# A minibinder for a nuclear transport factor 2 family protein

Our target is a nuclear transport factor 2 family protein from Bacteroidota.

Target sequence: MESKPTQTTINIQLIKKNNCPMKNYIFYIAVFSISIGSVYSQESEFNSQEIFYELRQKDSLVFNLGFNHCDSTQLRMLLSDDLEFYHDQNGILKSKEILIQSIPNLCKMDYKPIRVLIDNSLQVFPLFSNGKIYGAIQTGIHEFYGEEKDKPRYLTSTAKFTHVWIIEGGEWKLKRILSYDHVIPRK

Starting binder: MSEEEKEEEFFKKLQKLVKYLRENKDLSRKERIEIIKKVAEGFVDPEEAEQFIAFFQLMSLFI

Co-folded model of the target and the binder:
């Protein structure tokens, strides 16, 4: 039974557990640990979020302003001179200049292809060399639509994409566009 | 012919062929490329022919 553990053993355990050094020490450790964890977590998430939102904005500048709204200036600024565009069914474009030269006529047409990013599909994975960021892999899902005057826009395909962004001269440039696994709507 | 008139004629040819290809969905990829090249051969200026073909190359990447 308790062999009188109640009086002597409990008093010793209570003194050791309830003595001020252990309680105060544990309290200080918990406060210190929480503070350190909060700082590291906040800084890590901030850096990751900054790159994510920056490249989401640049995706919109290239494909929404540049392609959908035919802003050749955005394309000239954000496309790498070494651009390559791979399509899983329609081949390869290896010329930034061909892409940019064709843009003014796209918005004059009675028919316009439209690219739409699926917002919550986007992911960004930074690339490092010797601890220094040099680029990023950006992945997601996008949809393509046909747009005709006085008609509802219609889906022409859905696909996965992978974009390779590279830092050139201190600026993010889109170097590789991979558009693949195109699925055409049934019927 | 003025530069503006050449640009308008070039654009009209683009628009007509885009409409034709969209309306004739039974054409194979090879047949579409052959038609585009044949229409481009009608340009006197070889630079215009190249730009005409390049336009359709670009459009094919966004479908």
């Amino acid at each position: 039974m308790e062999s009188k553990p109640t009086q002597t053993t409990i008093n010793i355990q209570l003194i050791k557990k309830n003595n001020c050094p252990m309680k105060n020490y544990i309290f200080y450790i918990a406060v210190f640990s929480i503070s350190i964890g909060s700082v590291y977590s906040q800084e890590s998430e901030f850096n990751s979020q900054e790159i994510f939102y920056e490249l989401r904005q640049k995706d919109s500048l290239v494909f929404n302003l540049g392609f959908n709204h035919c802003d050749s200036t955005q394309l000239r600024m954000l496309l790498s001179d070494d651009l390559e565009f791979y399509h899983d069914q329609n081949g390869i474009l290896k010329s930034k200049e061909i892409l940019i030269q064709s843009i003014p006529n796209l918005c004059k047409m009675d028919y316009k292809p439209i690219r739409v990013l699926i917002d919550n599909s986007l992911q960004v994975f930074p690339l490092f060399s010797n601890g220094k960021i040099y680029g990023a892999i950006q992945t997601g899902i996008h949809e393509f639509y046909g747009e005709e005057k006085d008609k509802p826009r219609y889906l022409t395909s859905t696909a996965k994409f992978t974009h390779v962004w590279i830092i050139e001269g201190g600026e993010w440039k889109l170097k590789r566009i991979l558009s693949y696994d195109h699925v055409i709507p049934r019927k | 012919m003025s530069e503006e008139e050449k640009e308008e004629e070039f654009f009209k040819k683009l628009q007509k062929l885009v409409k034709y290809l969209r309306e004739n969905k039974d054409l194979s990829r090879k047949e579409r490329i052959e038609i585009i090249k044949k229409v481009a051969e009608g340009f006197v200026d070889p630079e215009e022919a190249e730009q005409f073909i390049a336009f359709f190359q670009l459009m094919s990447l966004f479908i």

Every structure here is a computed model of target and binder, and every binding outcome is a prediction rather than a measurement.

## The first helix and the tail

We begin with four swaps in the binder: methionine in place of Phe11, lysine in place of Gln15, valine in place of Ser60 and glutamine in place of Leu61. Per the model, binding moves downward from the starting design.

Met11 keeps the old contacts, but Lys15 loses a hydrogen bond to the backbone of the target's Asp110, and Val60 loses one to its Asn90. Leu61 had rested against the target's Phe85, His87 and Leu93, whereas polar Gln61 hardly reaches the surface. Any of these losses could matter, so we keep the starting design.

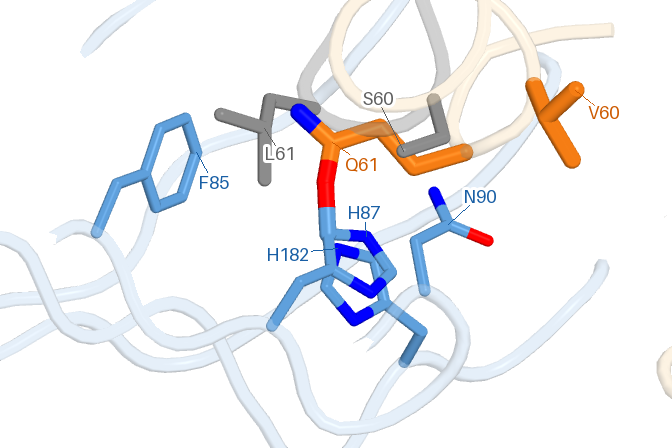
Glutamine in place of Leu61 and valine in place of Ser60 near the target's Phe85, His87 and Asn90, with old side chains gray (overlaid on the new pose), new ones orange and target residues blue. Dashes in these pictures mark polar contacts in a single prediction; the description keeps to bonds found in a majority of the models.

Next, leucine in place of Ile63, the binder's last residue, comes out equivalent in predicted binding. The backbone hydrogen bond to the target's His87 survives, and another forms to Ser157. Backbone bonds need no particular side chain, which may explain the indifference. Ile63 stays.

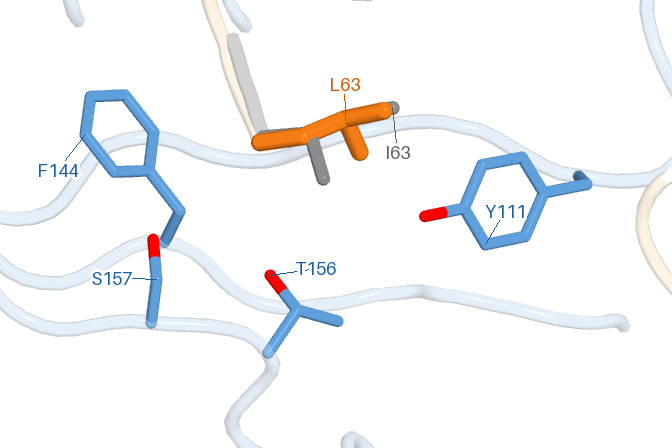
Leucine in place of Ile63, with the target's Tyr111, Phe144, Thr156 and Ser157.

We try tyrosine in place of Phe11, in the binder's first helix, and modelled binding drops. The phenylalanine lies against the target's Asn105, Lys108 and Met109. Tyrosine adds hydrogen bonds to the first two but leaves Met109. Such bonds compete with water and may not repay the cost of accommodating a hydroxyl here, so we keep phenylalanine.

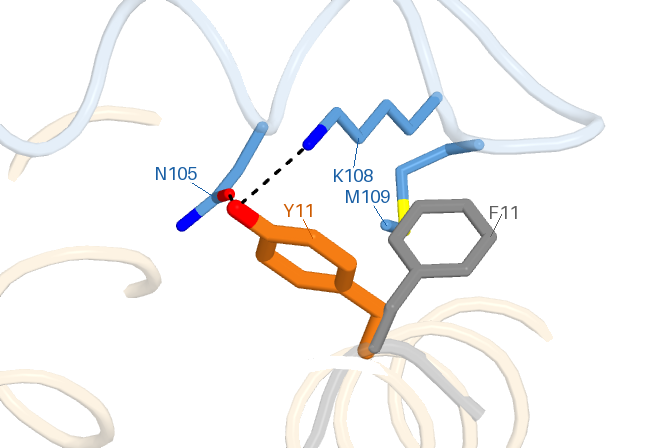
Tyrosine in place of Phe11, beside the target's Asn105, Lys108 and Met109.

## Where the third helix meets the tail

With tryptophan in place of Leu58, in the binder's third helix, predicted binding goes down. Leucine touches the target's Leu99 and Ser102. The larger ring reaches Phe63, Phe67, Ile103 and Leu106 as well, and hydrogen-bonds to Ser102. But the binder shifts, and its Leu61 comes away from the target's Phe85 and Leu93. The extra bulk seems to be accommodated at its neighbours' expense, and Leu58 stays.

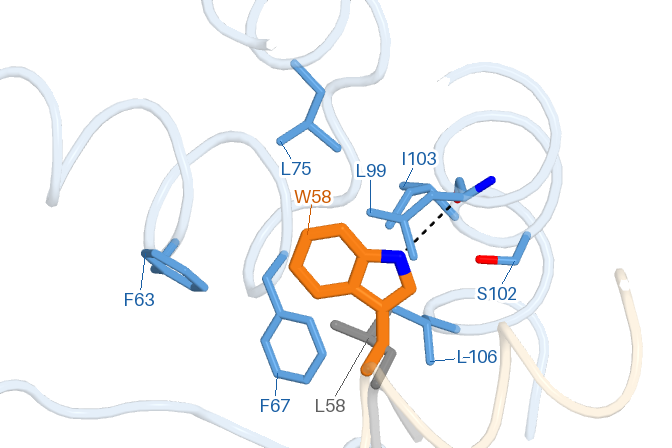
Tryptophan in place of Leu58, old binder overlaid, among the target's Phe63, Phe67, Leu99, Ser102, Ile103 and Leu106.

If you put aspartate in place of Phe62, in the binder's tail, binding is predicted to go up. The phenylalanine sits among the target's Phe63, Phe67, Phe85, Pro113 and Phe144, while aspartate touches only Ile184. Those contacts alone don't explain the gain.

The pose changes, though. The binder's Glu50 meets the target's Ile98, and its Gln57 hydrogen-bonds with Asn90, while Val18 leaves the target's Tyr111 and Ala54 leaves Ile98. Perhaps removing the ring lets the third helix settle more comfortably. This becomes the best design so far.

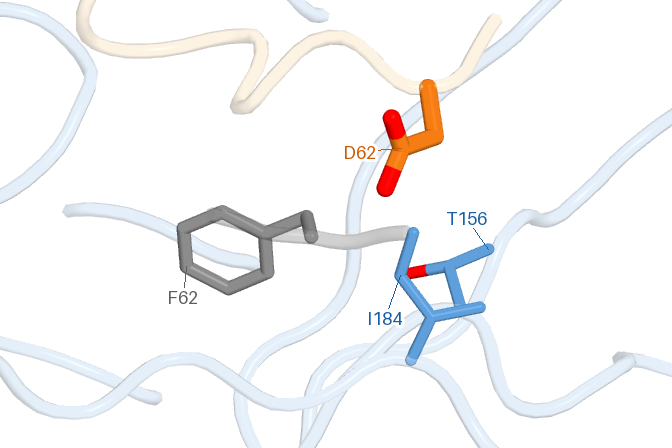
Aspartate in place of Phe62, old binder overlaid, near the target's Thr156 and Ile184.

## The second helix and the Gln89–Asn90 loop

With lysine in place of the binder's Arg29, computed binding moves neither up nor down from the best design so far. Arginine hydrogen-bonds to the target's Gln89 and Asn90. Lysine keeps the positive charge and still leans on Gln89, but makes neither bond, which suggests that they contribute little. We don't adopt it.

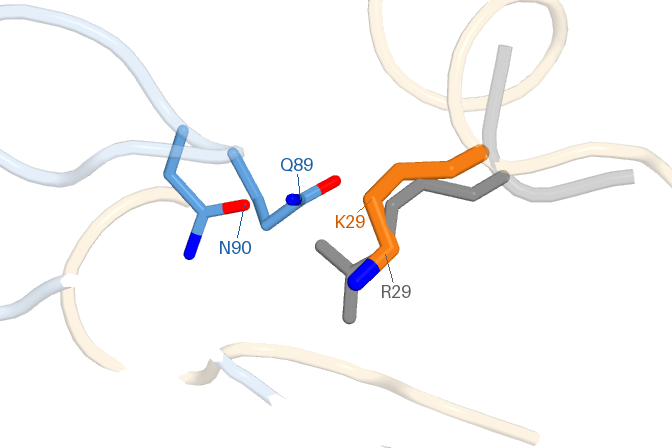
Lysine in place of Arg29, beside the target's Gln89 and Asn90.

Histidine in place of the same Arg29 is also about equivalent in the model. It touches the target's Gln89 and hydrogen-bonds to its backbone, without the bond to Asn90. This site appears to accept quite different polar side chains, and we continue with arginine.

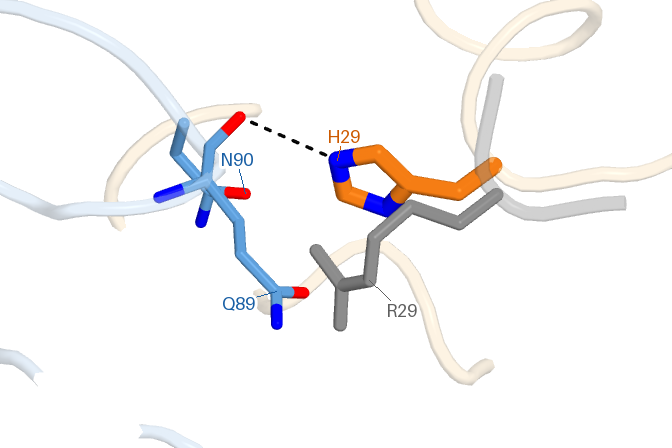
Histidine in place of Arg29, beside the target's Gln89 and Asn90.

## The two faces of the target's 98–109 stretch

We try lysine in place of Val18, in the binder's first helix, and predicted binding drops steeply. Valine lies against the target's Met109. With lysine, the model cannot place the binder with confidence, so there are no new contacts to read. A long, charged side chain is plausibly a poor substitute for a compact, greasy one beside methionine. Val18 stays.

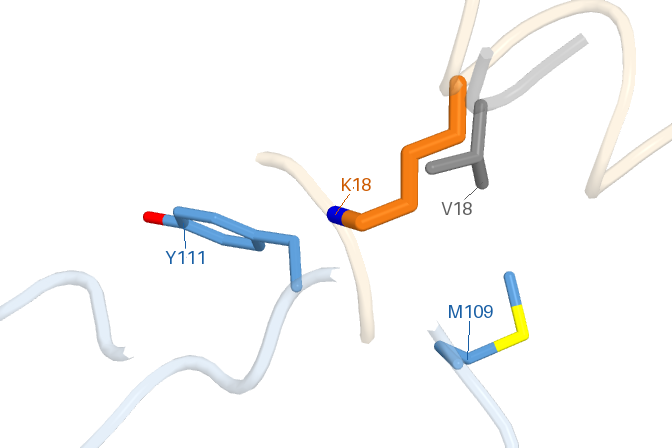
Lysine in place of Val18, with the target's Met109 and Tyr111.

With alanine in place of the binder's Leu58, expected binding goes down a long way. In the current pose, leucine nestles against the target's Phe85, Leu99 and Leu106, while alanine only grazes Phe67, Phe85 and Leu99. The binder's Gln57 also loses its backbone bond to the target's Asn90. Alanine probably leaves a hydrophobic hollow unfilled. Taken with the tryptophan step, this points to a medium-sized side chain, and we keep leucine.

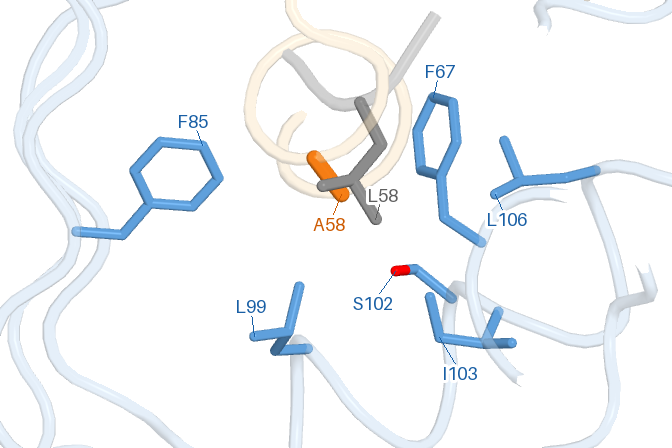
Alanine in place of Leu58, among the target's Phe67, Phe85, Leu99 and Leu106.

If you put glutamine in place of Leu14, in the binder's first helix, modelled binding goes up. Leucine touches the target's Asn105 and Met109. Glutamine gives up Met109 but stays against Asn105 and hydrogen-bonds to it, so an amide may be the better partner for that amide. Elsewhere, the binder's Gln51 gains a bond to the backbone of the target's Gln101, and its Arg22 loses some contact with Glu148. We carry Gln14 forward.

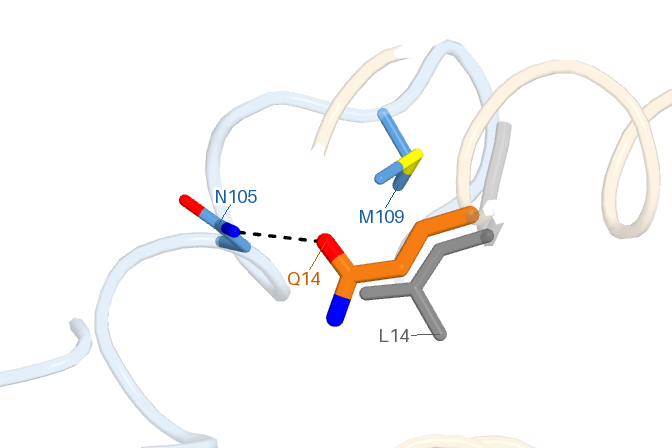
Glutamine in place of Leu14, beside the target's Asn105 and Met109.

## Along the third helix and the tail

With valine in place of the binder's Ile63, the model's estimate of binding moves neither way. Isoleucine now rests on the target's Tyr111, whereas valine lies against Thr156 and Ile184. As with leucine earlier, the end of the chain seems able to change its contacts at little cost. We leave it as isoleucine.

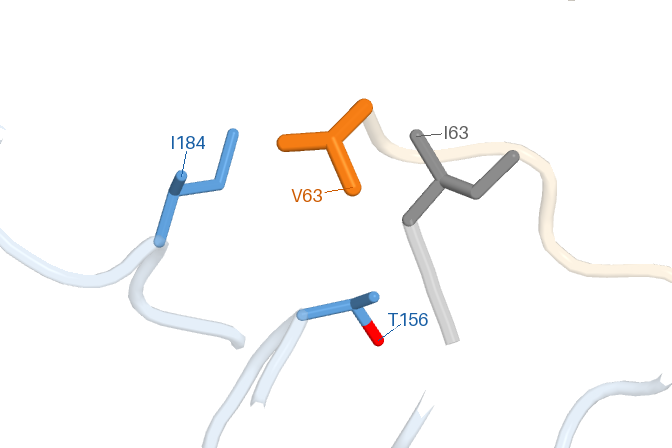
Valine in place of Ile63, old binder overlaid, near the target's Thr156 and Ile184.

Arginine in place of Glu47, in the binder's third helix, is predicted to be equivalent to the best design so far. Glutamate only skims the target's Ile98, and arginine does no more than brush Glu97, Ile98 and Gln101. The position is probably too peripheral for even a charge reversal to register, and the swap is set aside.

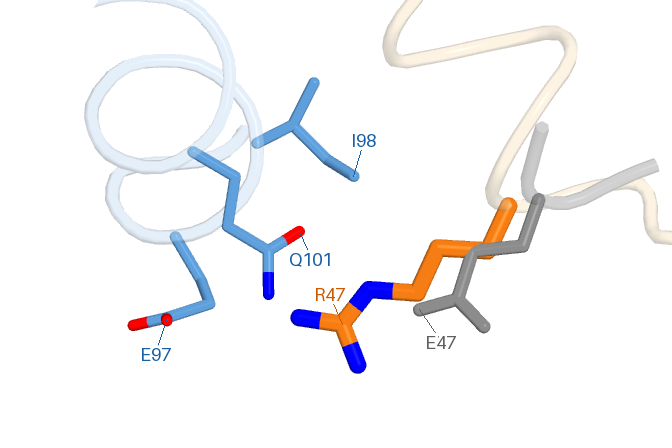
Arginine in place of Glu47, near the target's Glu97, Ile98 and Gln101.

Now we try four binder swaps together: leucine in place of Phe11, valine in place of Glu47, isoleucine in place of Gln51 and methionine in place of Gln57. Binding rises, per the model.

Gln57 had hydrogen-bonded to the backbone of the target's Asn90 and Ile92. Met57 keeps the bond from its own backbone to Asn90 and spreads across Phe85, Asn90, Ile92 and Leu93. Ile51 gives up the bond to the target's Gln101 but lies against Ile98, Gln101 and Ser102. Leu11 holds on to Asn105 and Lys108 without Met109, and Val47 remains marginal.

Covering the target's hydrophobic side chains is a plausible source of the gain, though we cannot credit any single swap. All four go forward.

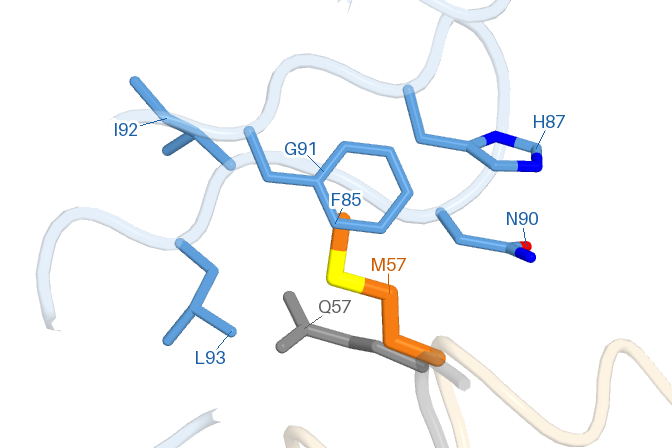
Methionine in place of Gln57, against the target's Phe85, Asn90, Ile92 and Leu93.

The next step combines asparagine in place of Gln14, valine in place of Ile51, tyrosine in place of Phe55 and leucine in place of Ile63. Predicted binding goes down sharply.

The shorter Asn14 loses the hydrogen bond to the target's Asn105 and touches Met109 instead. Val51 and Tyr55 keep their predecessors' partners, while Leu63 leaves the target's Thr156 and finds no lasting contact. The binder's Val18 also parts from the target's Met109, and its Met59 from Leu106. The lost bond or the added hydroxyl could be responsible, but this step cannot separate the swaps. We keep none.

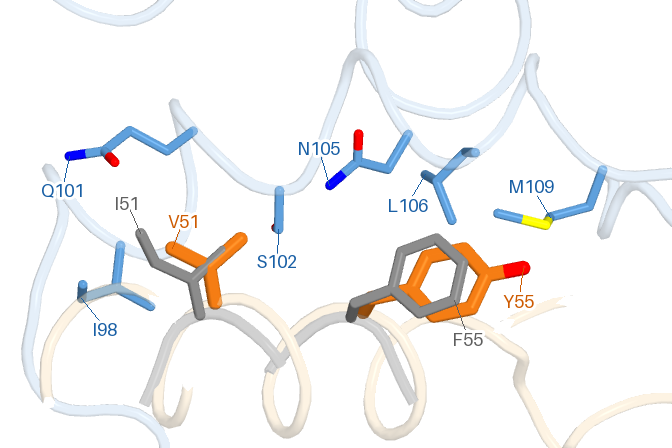
Tyrosine in place of Phe55 and valine in place of Ile51, along the target's Ile98, Gln101, Ser102, Asn105, Leu106 and Met109.

If you put valine in place of the binder's Phe55, with no other swap, computed binding goes down. The ring spans the target's Asn105, Leu106 and Met109, but valine reaches only Ser102 and Asn105. The binder's Leu11 and Gln14 also lose close contact with Asn105, and its Met59 with Leu106. A broad nonpolar ring seems to support the surrounding contacts as well as its own, so Phe55 stays.

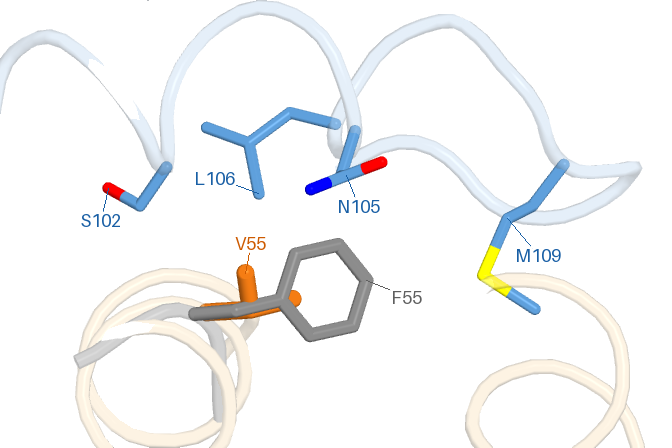
Valine in place of Phe55, beside the target's Ser102, Asn105, Leu106 and Met109.

With leucine in place of the binder's Ser60, modelled binding stays about level with the best design so far. Serine hydrogen-bonds to the target's Asn90, while leucine has no consistent partner. The binder's Arg29 also loses its bond to Asn90, but Leu61 gains a backbone bond to the target's His87 and touches Gln89. These changes may offset one another, and we keep serine.

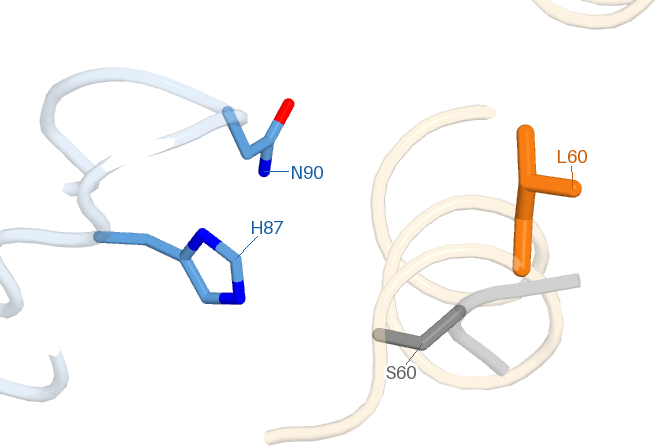
Leucine in place of Ser60, near the target's His87 and Asn90.

## What the target wants

The best design overall comes from the thirteenth step and carries Leu11, Gln14, Val47, Ile51, Met57 and Asp62. Its interface is modelled with confidence, and it is predicted to bind far better than the starting design.

Final binder: MSEEEKEEEFLKKQQKLVKYLRENKDLSRKERIEIIKKVAEGFVDPVEAEIFIAFFMLMSLDI

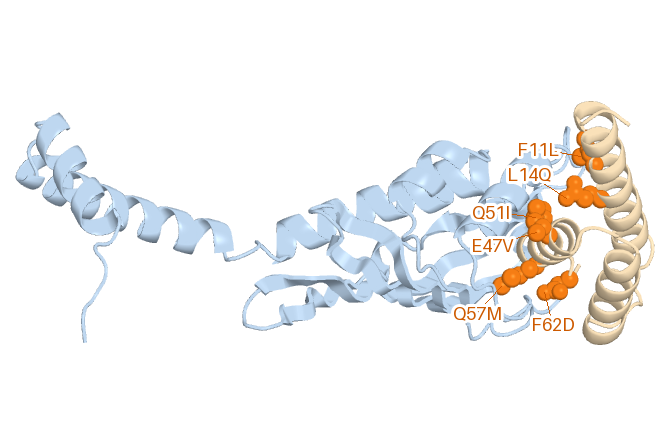
The final complex, with the target pale blue, the binder pale orange and side chains that differ from the start as orange spheres.

The predictions favor a well-fitted hydrophobic face on the binder's third helix. Position 58 wants a medium-sized side chain, such as leucine, against the target's Phe67, Phe85, Leu99 and Leu106. Position 55 prefers phenylalanine across Asn105, Leu106 and Met109. Isoleucine at 51 and methionine at 57 extend that face toward the target's Ile98 and Leu93, though their support comes from a combined step.

On the binder's first helix, the predictions favor compact, nonpolar valine at 18 beside the target's Met109, and glutamine at 14, long enough to hydrogen-bond to Asn105. In the tail, aspartate at 62 is preferred to phenylalanine, possibly through a change of pose. Binder positions 29, 47, 60 and 63 tolerate the single swaps tried.

The predictions argue against lysine at 18, tyrosine at 11, a small side chain at 55, and either very small or very bulky ones at 58. An added hydrogen bond or a wider reach is worth having only if the rest of the binder still fits.